# Fitting a minibinder to a helical face of a Xanthobacter YCII-related protein

The site on this YCII-related domain-containing protein from Xanthobacter posed a problem of mixed chemistry. Its helices displayed alanines and aromatic rings among aspartates, lysine and arginine, so a binder had to cover nonpolar surface while accommodating charges of both signs. All structures and binding effects described here were computed, and none was measured.

Target sequence: MIFVVHRIDAPGKSAERTRLRAAHIDYLKAFEDRILAAGPYCDPETGEDRGSMFLIECDTLAQARAFAQDDPFTGAGIFSDLQVWEWTRRMGSLAFSPKG

Starting binder, 73 residues: MSEAELRAMSAEELRAELRRLIAYFRRNADLPGKESFLRMFRRRAASDSPRDRRRGIRNILRLIARYGPEGLQ

In silico complex, binder last:
């Protein structure tokens, strides 16, 4: 199953992001073979990142929610909104291939 | 530990090894957000999937190497 993890950044969390950046990267590397796509939402008028989205392959919704909840960023209050939904590709040619 | 060694281990051996590494990581690794990693590794140890247990072992060894006492230069 594929899940979308949708996150909106809370304002004023620059210090927390800096402190936890290495831990966050290490956390994502622990899931690199399940992550099909990941990237920030960017405001094209300001160049500022506003959030991020992951497409992740998990066996259950509980696993996808655990992925989102256990990120060191989540516990530090970096996100003002966090949603997890099942996602289905209806159209598009991008290939998603988990490692391993 | 090599991929060949991990793939030769039984599901029970993988769980026991990952639990041993979790105990070591808890005592010895120093990093921000450590409790988040402990929750993630414990979930992988509890998984019925040998693939999840192998992922857990690979990832915890990497973190021990980076954040453990022997990983500092």
């Amino acid at each position: 199953m594929i899940f979308v993890v949708h996150r909106i950044d809370a304002p004023g969390k620059s210090a927390e992001r800096t402190r936890l950046r290495a831990a966050h990267i290490d956390y994502l590397k622990a899931f690199e073979d399940r992550i099909l796509a990941a990237g920030p939402y960017c405001d094209p008028e300001t160049g500022e990142d506003r959030g991020s989205m992951f497409l992740i392959e998990c066996d259950t919704l509980a696993q996808a929610r655990a992925f989102a909840q256990d990120d060191p960023f989540t516990g530090a209050g970096i996100f003002s909104d966090l949603q997890v939904w099942e996602w289905t590709r209806r159209m598009g040619s991008l290939a998603f291939s988990p490692k391993g | 530990m090599s991929e060949a060694e991990l793939r030769a281990m039984s599901a029970e051996e993988l769980r026991a090894e990952l639990r041993r590494l979790i105990a070591y990581f808890r005592r010895n690794a120093d990093l921000p957000g450590k409790e988040s990693f402990l929750r993630m590794f414990r979930r992988r140890a509890a998984s019925d999937s040998p693939r999840d247990r192998r992922r857990g072992i690979r990832n915890i060894l990497r973190l021990i190497a980076r954040y453990g006492p022997e990983g500092l230069q």

The binder approached mainly through helices 3 and 4, with some help from the loop preceding helix 3. Each step mutated the incumbent, meaning the best design up to that point.

## 1. F37Y

In silico, F37Y sharply lowered affinity for the target. The binder's Phe37, in helix 3, had rested against the target's Ala23, Asp26, Tyr27 and Pro72, but the tyrosine variant could not be placed reliably. The added hydroxyl may have found neither room nor a partner in this largely nonpolar spot, though there were no contacts to confirm that.

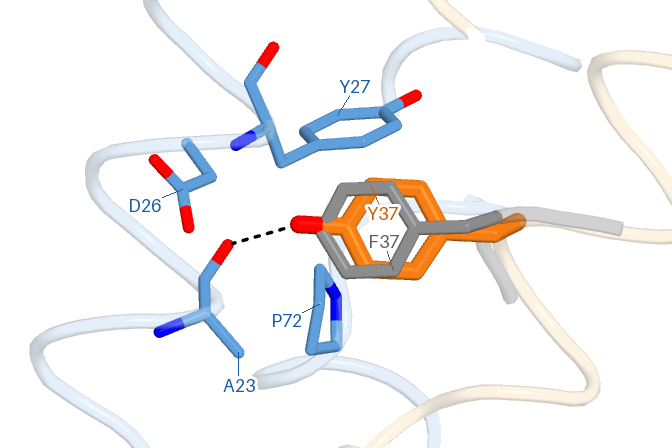
F37Y beside target Ala23, Asp26, Tyr27 and Pro72, with the old side chain gray, the new one orange and the target's residues blue. These views use one predicted model apiece and draw its polar contacts as dashes; the text counts only contacts that most of the models share.

## 2. P32A and L63T

The pair P32A and L63T was flagged as a possible affinity loss. The binder's loop residue Pro32 had leaned on target Leu20, whereas alanine only grazed Arg19, Leu20 and Ala23. In helix 4, Leu63 had lain against target Asp26, and threonine made no lasting contact. Binder Phe37 also came off target Pro72. Both mutations trimmed nonpolar surface, and either could have been responsible.

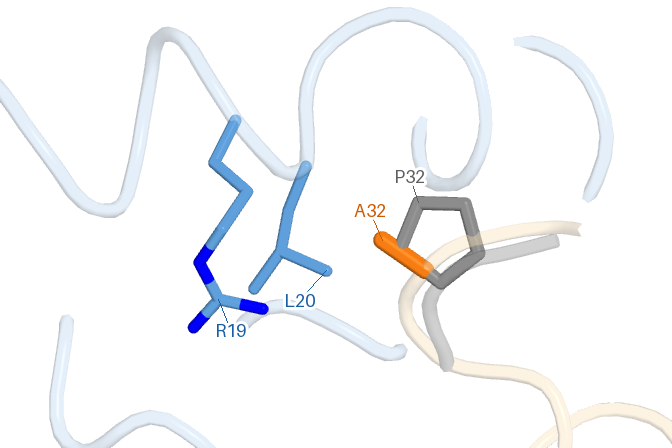
P32A with target Arg19 and Leu20.

## 3. G33I

With G33I, the predicted association seemed to hold. The binder's loop glycine had only brushed target Leu20 and Pro72, and isoleucine settled against both. The extra contact brought no evident benefit, perhaps because a branched side chain restricted the loop, and glycine stayed.

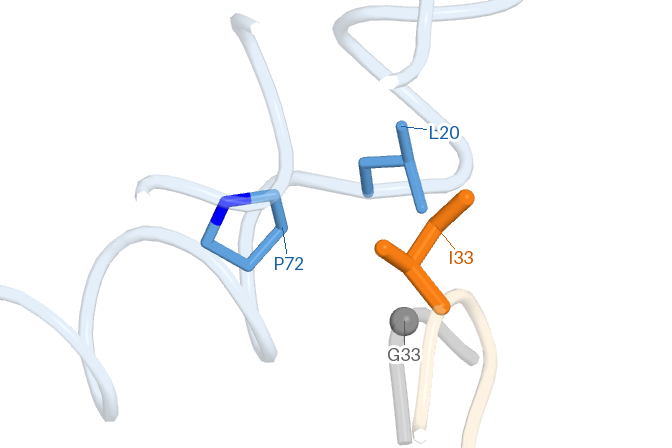
G33I with target Leu20 and Pro72.

## 4. R43M

R43M looked likely to impair engagement in the model. From helix 3, the binder's Arg43 had lain along target Ala66 and formed a salt bridge with Asp70. Methionine gave up both and reached target Phe31 instead, while binder Met40 lost Tyr27. Binder Arg44 gained a bridge to target Asp33, but like charges drew together too: Arg44 with target Arg34, and binder Asp52 with Asp33. I inferred that the Asp70 pairing had been worth more than its replacements.

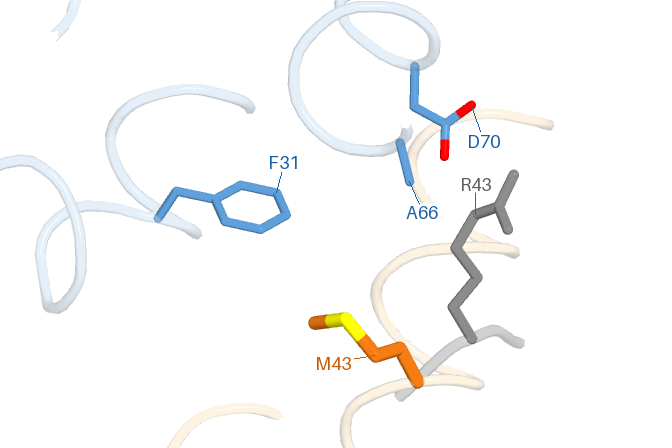
R43M with target Phe31, Ala66 and Asp70.

## 5. R44M

Per the model, binding after R44M moved upward. The binder's Arg44, also in helix 3, had touched target Ala30 and hydrogen-bonded to its backbone, without any salt bridge. Methionine lay against target Phe31, a natural partner for a flexible, nonpolar side chain, and binder Arg55 took over the bond to Ala30.

Binder Met40 also reached target Asp70, while Pro32 left target Leu20 and Ser36 lost its bond to the Asp70 backbone. Covering the aromatic ring without sacrificing an ion pair probably outweighed those losses. This design became the incumbent.

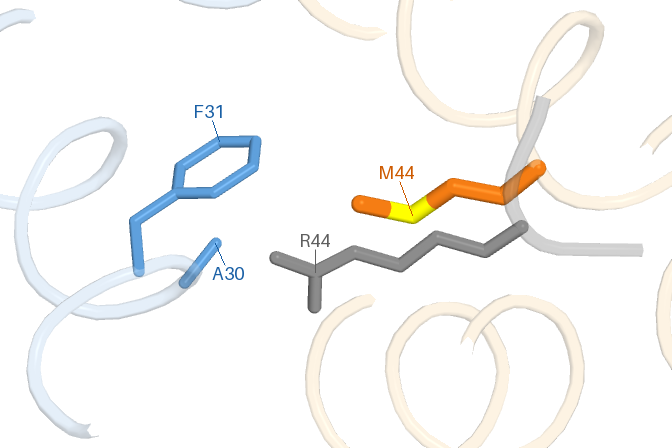
R44M with target Ala30 and Phe31.

## 6. F37L and R66K

Together, F37L and R66K were predicted to enhance affinity over the incumbent. In helix 3, the binder's Leu37 kept target Ala23 and Tyr27 but released Asp26 and Pro72. In helix 4, Lys66 preserved the salt bridge to Asp26 without the arginine's close approach to target Lys29. Binder Pro32 gained target Arg19, and Met40 left Asp70.

A more compact hydrophobe and reduced repulsion were both plausible explanations, and this step could not separate them. Both mutations were carried forward.

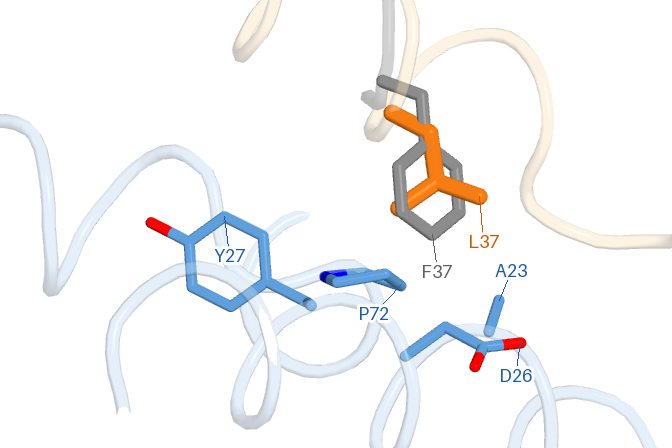
F37L with target Ala23, Asp26, Tyr27 and Pro72.

## 7. R62E

In silico, R62E lowered affinity. In the incumbent, Arg62 of helix 4 bonded to both the carboxylate and the backbone of target Asp26, while lying against the like-charged Lys29. Glutamate turned that repulsion into a salt bridge but abandoned Asp26, and binder Arg51 lost its bridge to target Asp33. Satisfying Asp26 apparently mattered more than pairing with Lys29.

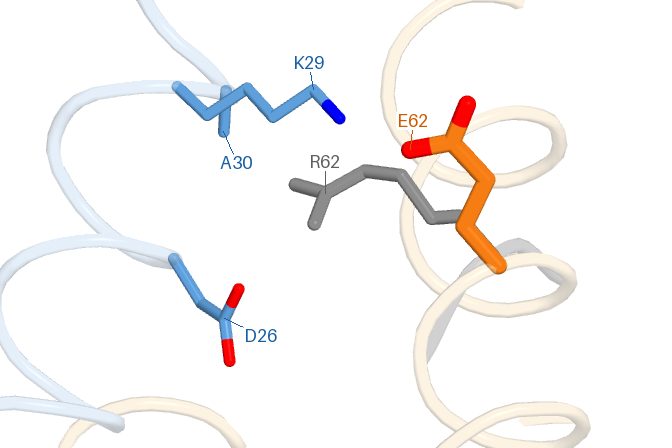
R62E with target Asp26, Lys29 and Ala30.

## 8. S36N

S36N registered as a possible loss of affinity in the calculation. Serine and asparagine at this helix 3 position both sat against target Pro72, and binder Tyr67 gained some packing with target Asp26. The contacts did not explain the decline, although a larger polar group that found no hydrogen bond may have been costly to desolvate.

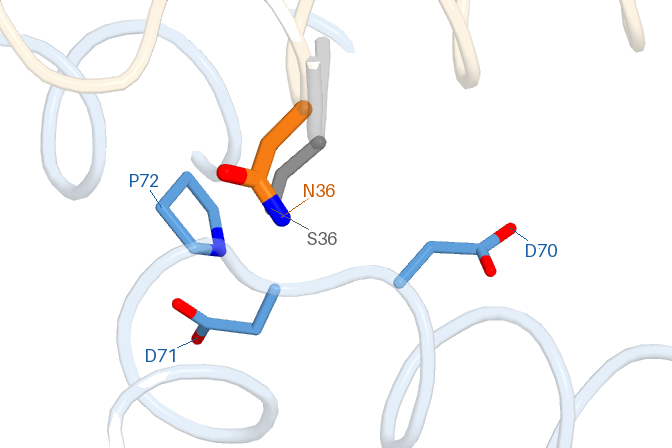
S36N with target Asp70, Asp71 and Pro72.

## 9. R55F

With R55F, the modelled association deteriorated severely. The binder's Arg55, in helix 4, had hydrogen-bonded to the backbone of target Ala30, bridged to Asp33 and lain against Arg34 despite their like charges. Phenylalanine merely leaned on Asp33. A bulky ring unable to donate a hydrogen bond seemed poorly matched to this polar patch.

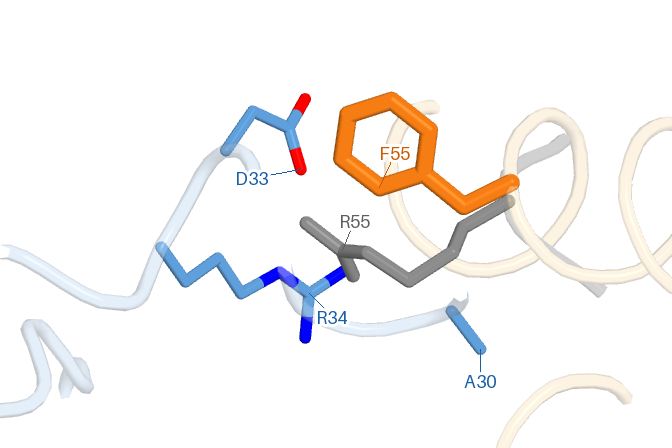
R55F with target Ala30, Asp33 and Arg34.

## 10. M40Y

On taking M40Y, the binder was expected to engage the target less well. Tyrosine in helix 3 touched the same target residues as methionine: Tyr27, Ala30 and Phe31. Around it, however, binder Met44 lost Phe31, Arg51 lost its bridge to target Asp33 and Arg55 lost its bond to Ala30, with only Tyr67 gaining packing against target Asp26. The rigid ring probably displaced neighbors that methionine had accommodated.

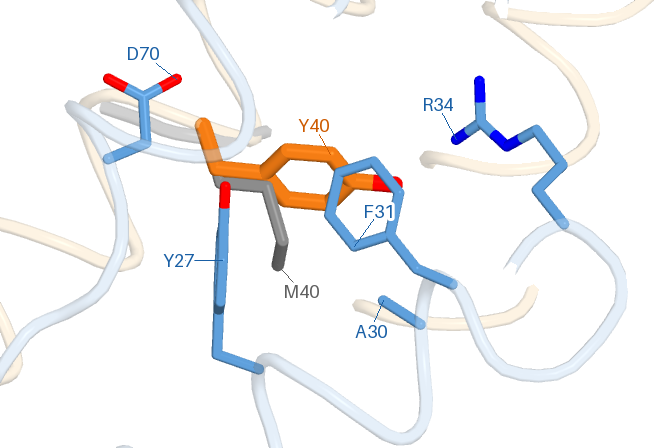
M40Y with target Tyr27, Ala30, Phe31, Arg34 and Asp70.

## 11. L31M

Per the model, L31M moved binding neither up nor down. The binder's loop residue Leu31 had skimmed target Ala23, and methionine met it more fully. This peripheral contact appeared to be worth little, and the incumbent stood.

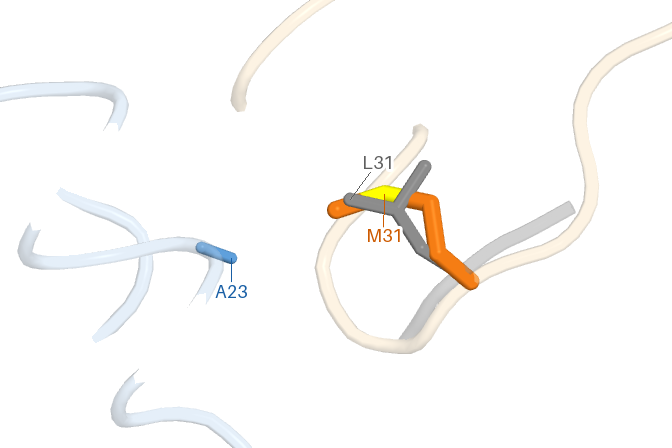
L31M with target Ala23.

## 12. R55K and Y67W

R55K with Y67W, both in helix 4, was predicted to reduce affinity. The binder's Lys55 kept the bridge to target Asp33 and remained near the like-charged Arg34, but lost its packing there and the bond to the Ala30 backbone. Trp67 hydrogen-bonded to target Asp26 as tyrosine had, and added contact with Ala22. I suspected the missing backbone bond, though the tryptophan could not be excluded.

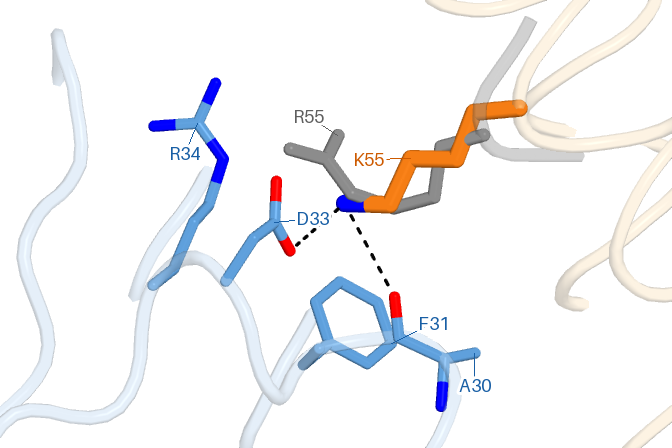
R55K with target Ala30, Phe31, Asp33 and Arg34.

## 13. G56A

In silico, G56A weakened binding. Neither residue at this helix 4 position made consistent contact with the target, yet the neighboring binder Arg55 lost its bond to target Ala30 and its packing with Arg34. Alanine usually stabilizes a helix relative to glycine, but here the methyl group may have disturbed the local geometry.

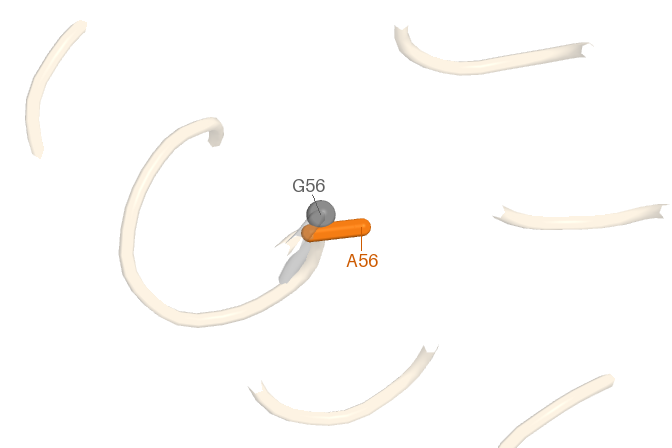
G56A, with no target residue close enough to be drawn.

## 14. R55S

The calculation flagged R55S as a possible affinity gain. Serine in helix 4 kept the hydrogen bond to the backbone of target Ala30 while shedding both the Asp33 bridge and the repulsion from Arg34. Binder Arg51, already paired with Asp33, now also bonded to its backbone and lay against Arg34.

Of the replacements tried at position 55, only serine retained the Ala30 bond. That bond seemed more valuable than the charge, and a small donor may also have left room for Arg51. This design became the incumbent.

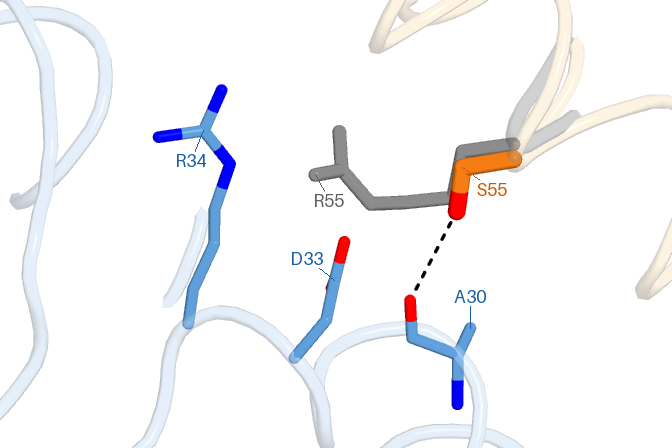
R55S with target Ala30, Asp33 and Arg34.

## 15. R51A and N59D

With R51A and N59D, the predicted association deteriorated drastically, and no dependable arrangement of the complex emerged. Both lay in the binder's helix 4, where Arg51 had held target Asp33 and Asn59 had rested on target Ala30. Removing the arginine could have released that end of the interface, while aspartate may have put an unpaired charge near backbone carbonyls. Their separate effects remained unknown.

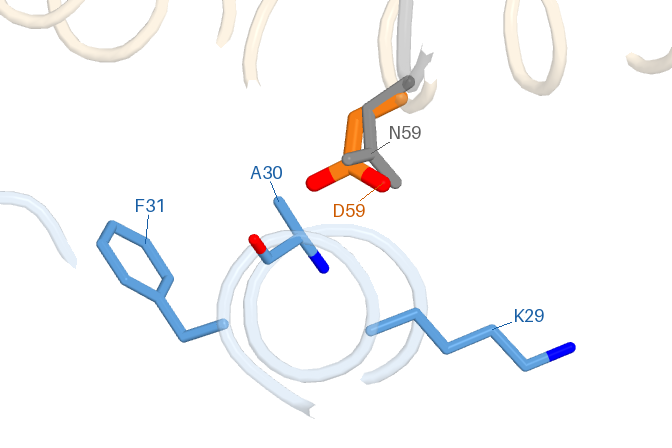
N59D laid onto the earlier design's pose, with target Lys29, Ala30 and Phe31.

## 16. A29V and P50L

After A29V and P50L, modelled engagement was essentially preserved. The binder's position 29, in the loop, and position 50, in helix 4, had no persistent target contact before or after. Binder Leu31 moved against target Ala23, again without apparent benefit, and neither mutation was kept.

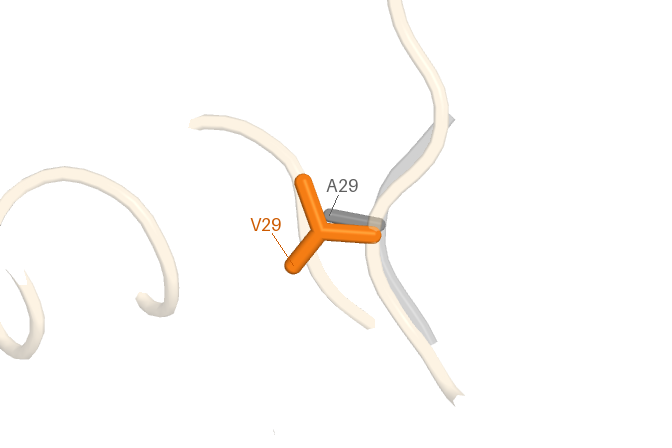
A29V, with no target residue close enough to be drawn.

## 17. R43K and R51K

Per the model, R43K with R51K moved binding downward. In helix 3, the binder's Lys43 still bridged to target Asp70 and now lay against it instead of Ala66. In helix 4, Lys51 lost all of the arginine's contacts with target Asp33 and Arg34. Position 51 was the likelier cause, since lysine lacks the reach and multiple donors of a guanidinium group, but neither mutation was tested alone.

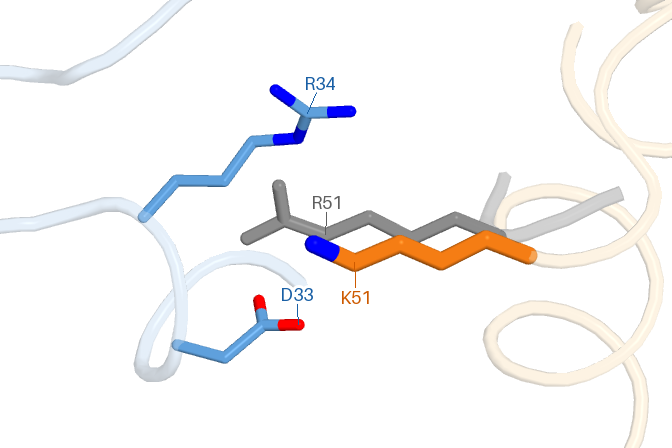
R51K with target Asp33 and Arg34.

## 18. N28E

N28E was predicted to leave affinity about where it was. This position in the binder's helix 2 did not engage the target as either asparagine or glutamate, so the new charge presumably had little to act on. The incumbent was retained.

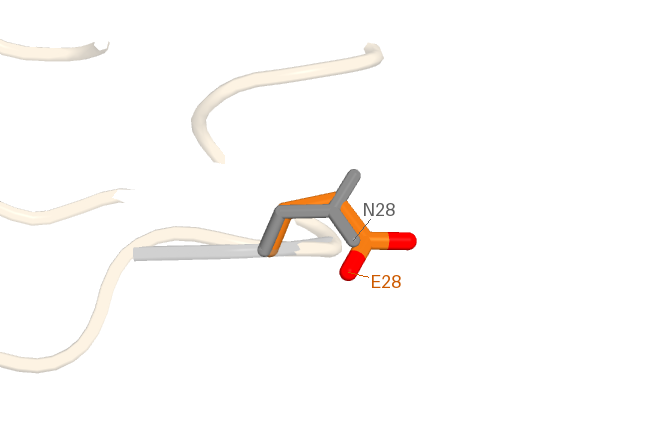
N28E, with no target residue close enough to be drawn.

## 19. R53L

In silico, R53L did not appreciably alter affinity. Although it belonged to helix 4, the binder's Arg53 had no stable contact with the target, and leucine found none either. Its charge seemed dispensable for binding, but the mutation offered no advantage and was not kept.

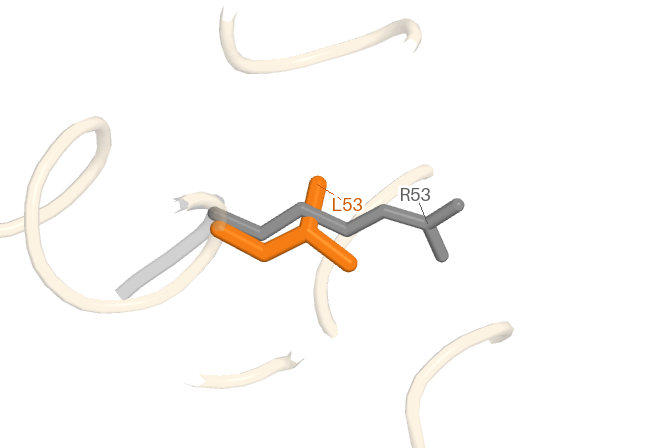
R53L, with no target residue close enough to be drawn.

## What the target wanted from a binder

The best design came from step 14 and carried F37L, R44M, R55S and R66K. It was predicted to bind far better than the starting design, with a confidently modelled interface.

Final binder sequence: MSEAELRAMSAEELRAELRRLIAYFRRNADLPGKESLLRMFRRMAASDSPRDRRSGIRNILRLIAKYGPEGLQ

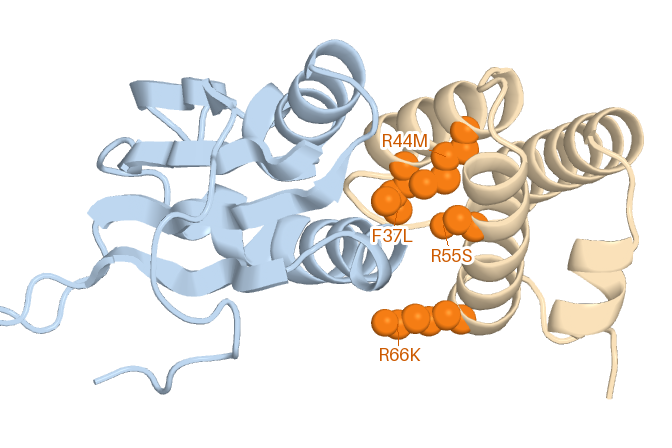
The final complex, with the target pale blue, the binder pale orange and the side chains that differ from the start as orange spheres.

The predictions favored adaptable nonpolar side chains on helix 3. Binder Leu37, Met40 and Met44 together covered the target's Ala23, Tyr27, Ala30 and Phe31, although leucine's advantage was never separated from that of Lys66. Tyrosine was disfavored at both 37 and 40.

Around that core, they favored basic side chains facing the target's aspartates: binder Arg39 and Arg43 at Asp70, Arg51 at Asp33, and Arg62 and Lys66 at Asp26. Binder Asp52 answered target Arg34, while Leu63 and Tyr67 added packing and a hydrogen bond at Asp26. Variants that surrendered the ion pairs at 43, 51 or 62 all fared worse, and lysine was not a safe substitute for arginine everywhere.

Elsewhere the predictions favored small residues: Ser55 to bond with the backbone of target Ala30, Gly56 beside it, and Ser36 against target Pro72. Binder Pro32, Asn59 and Leu63 were prudent to keep, though each was changed only in a pair. Extra loop packing and most changes away from the interface offered no predicted gain. The main things to avoid were an aromatic ring at 55, added bulk in the core, and leaving a target aspartate without its partner.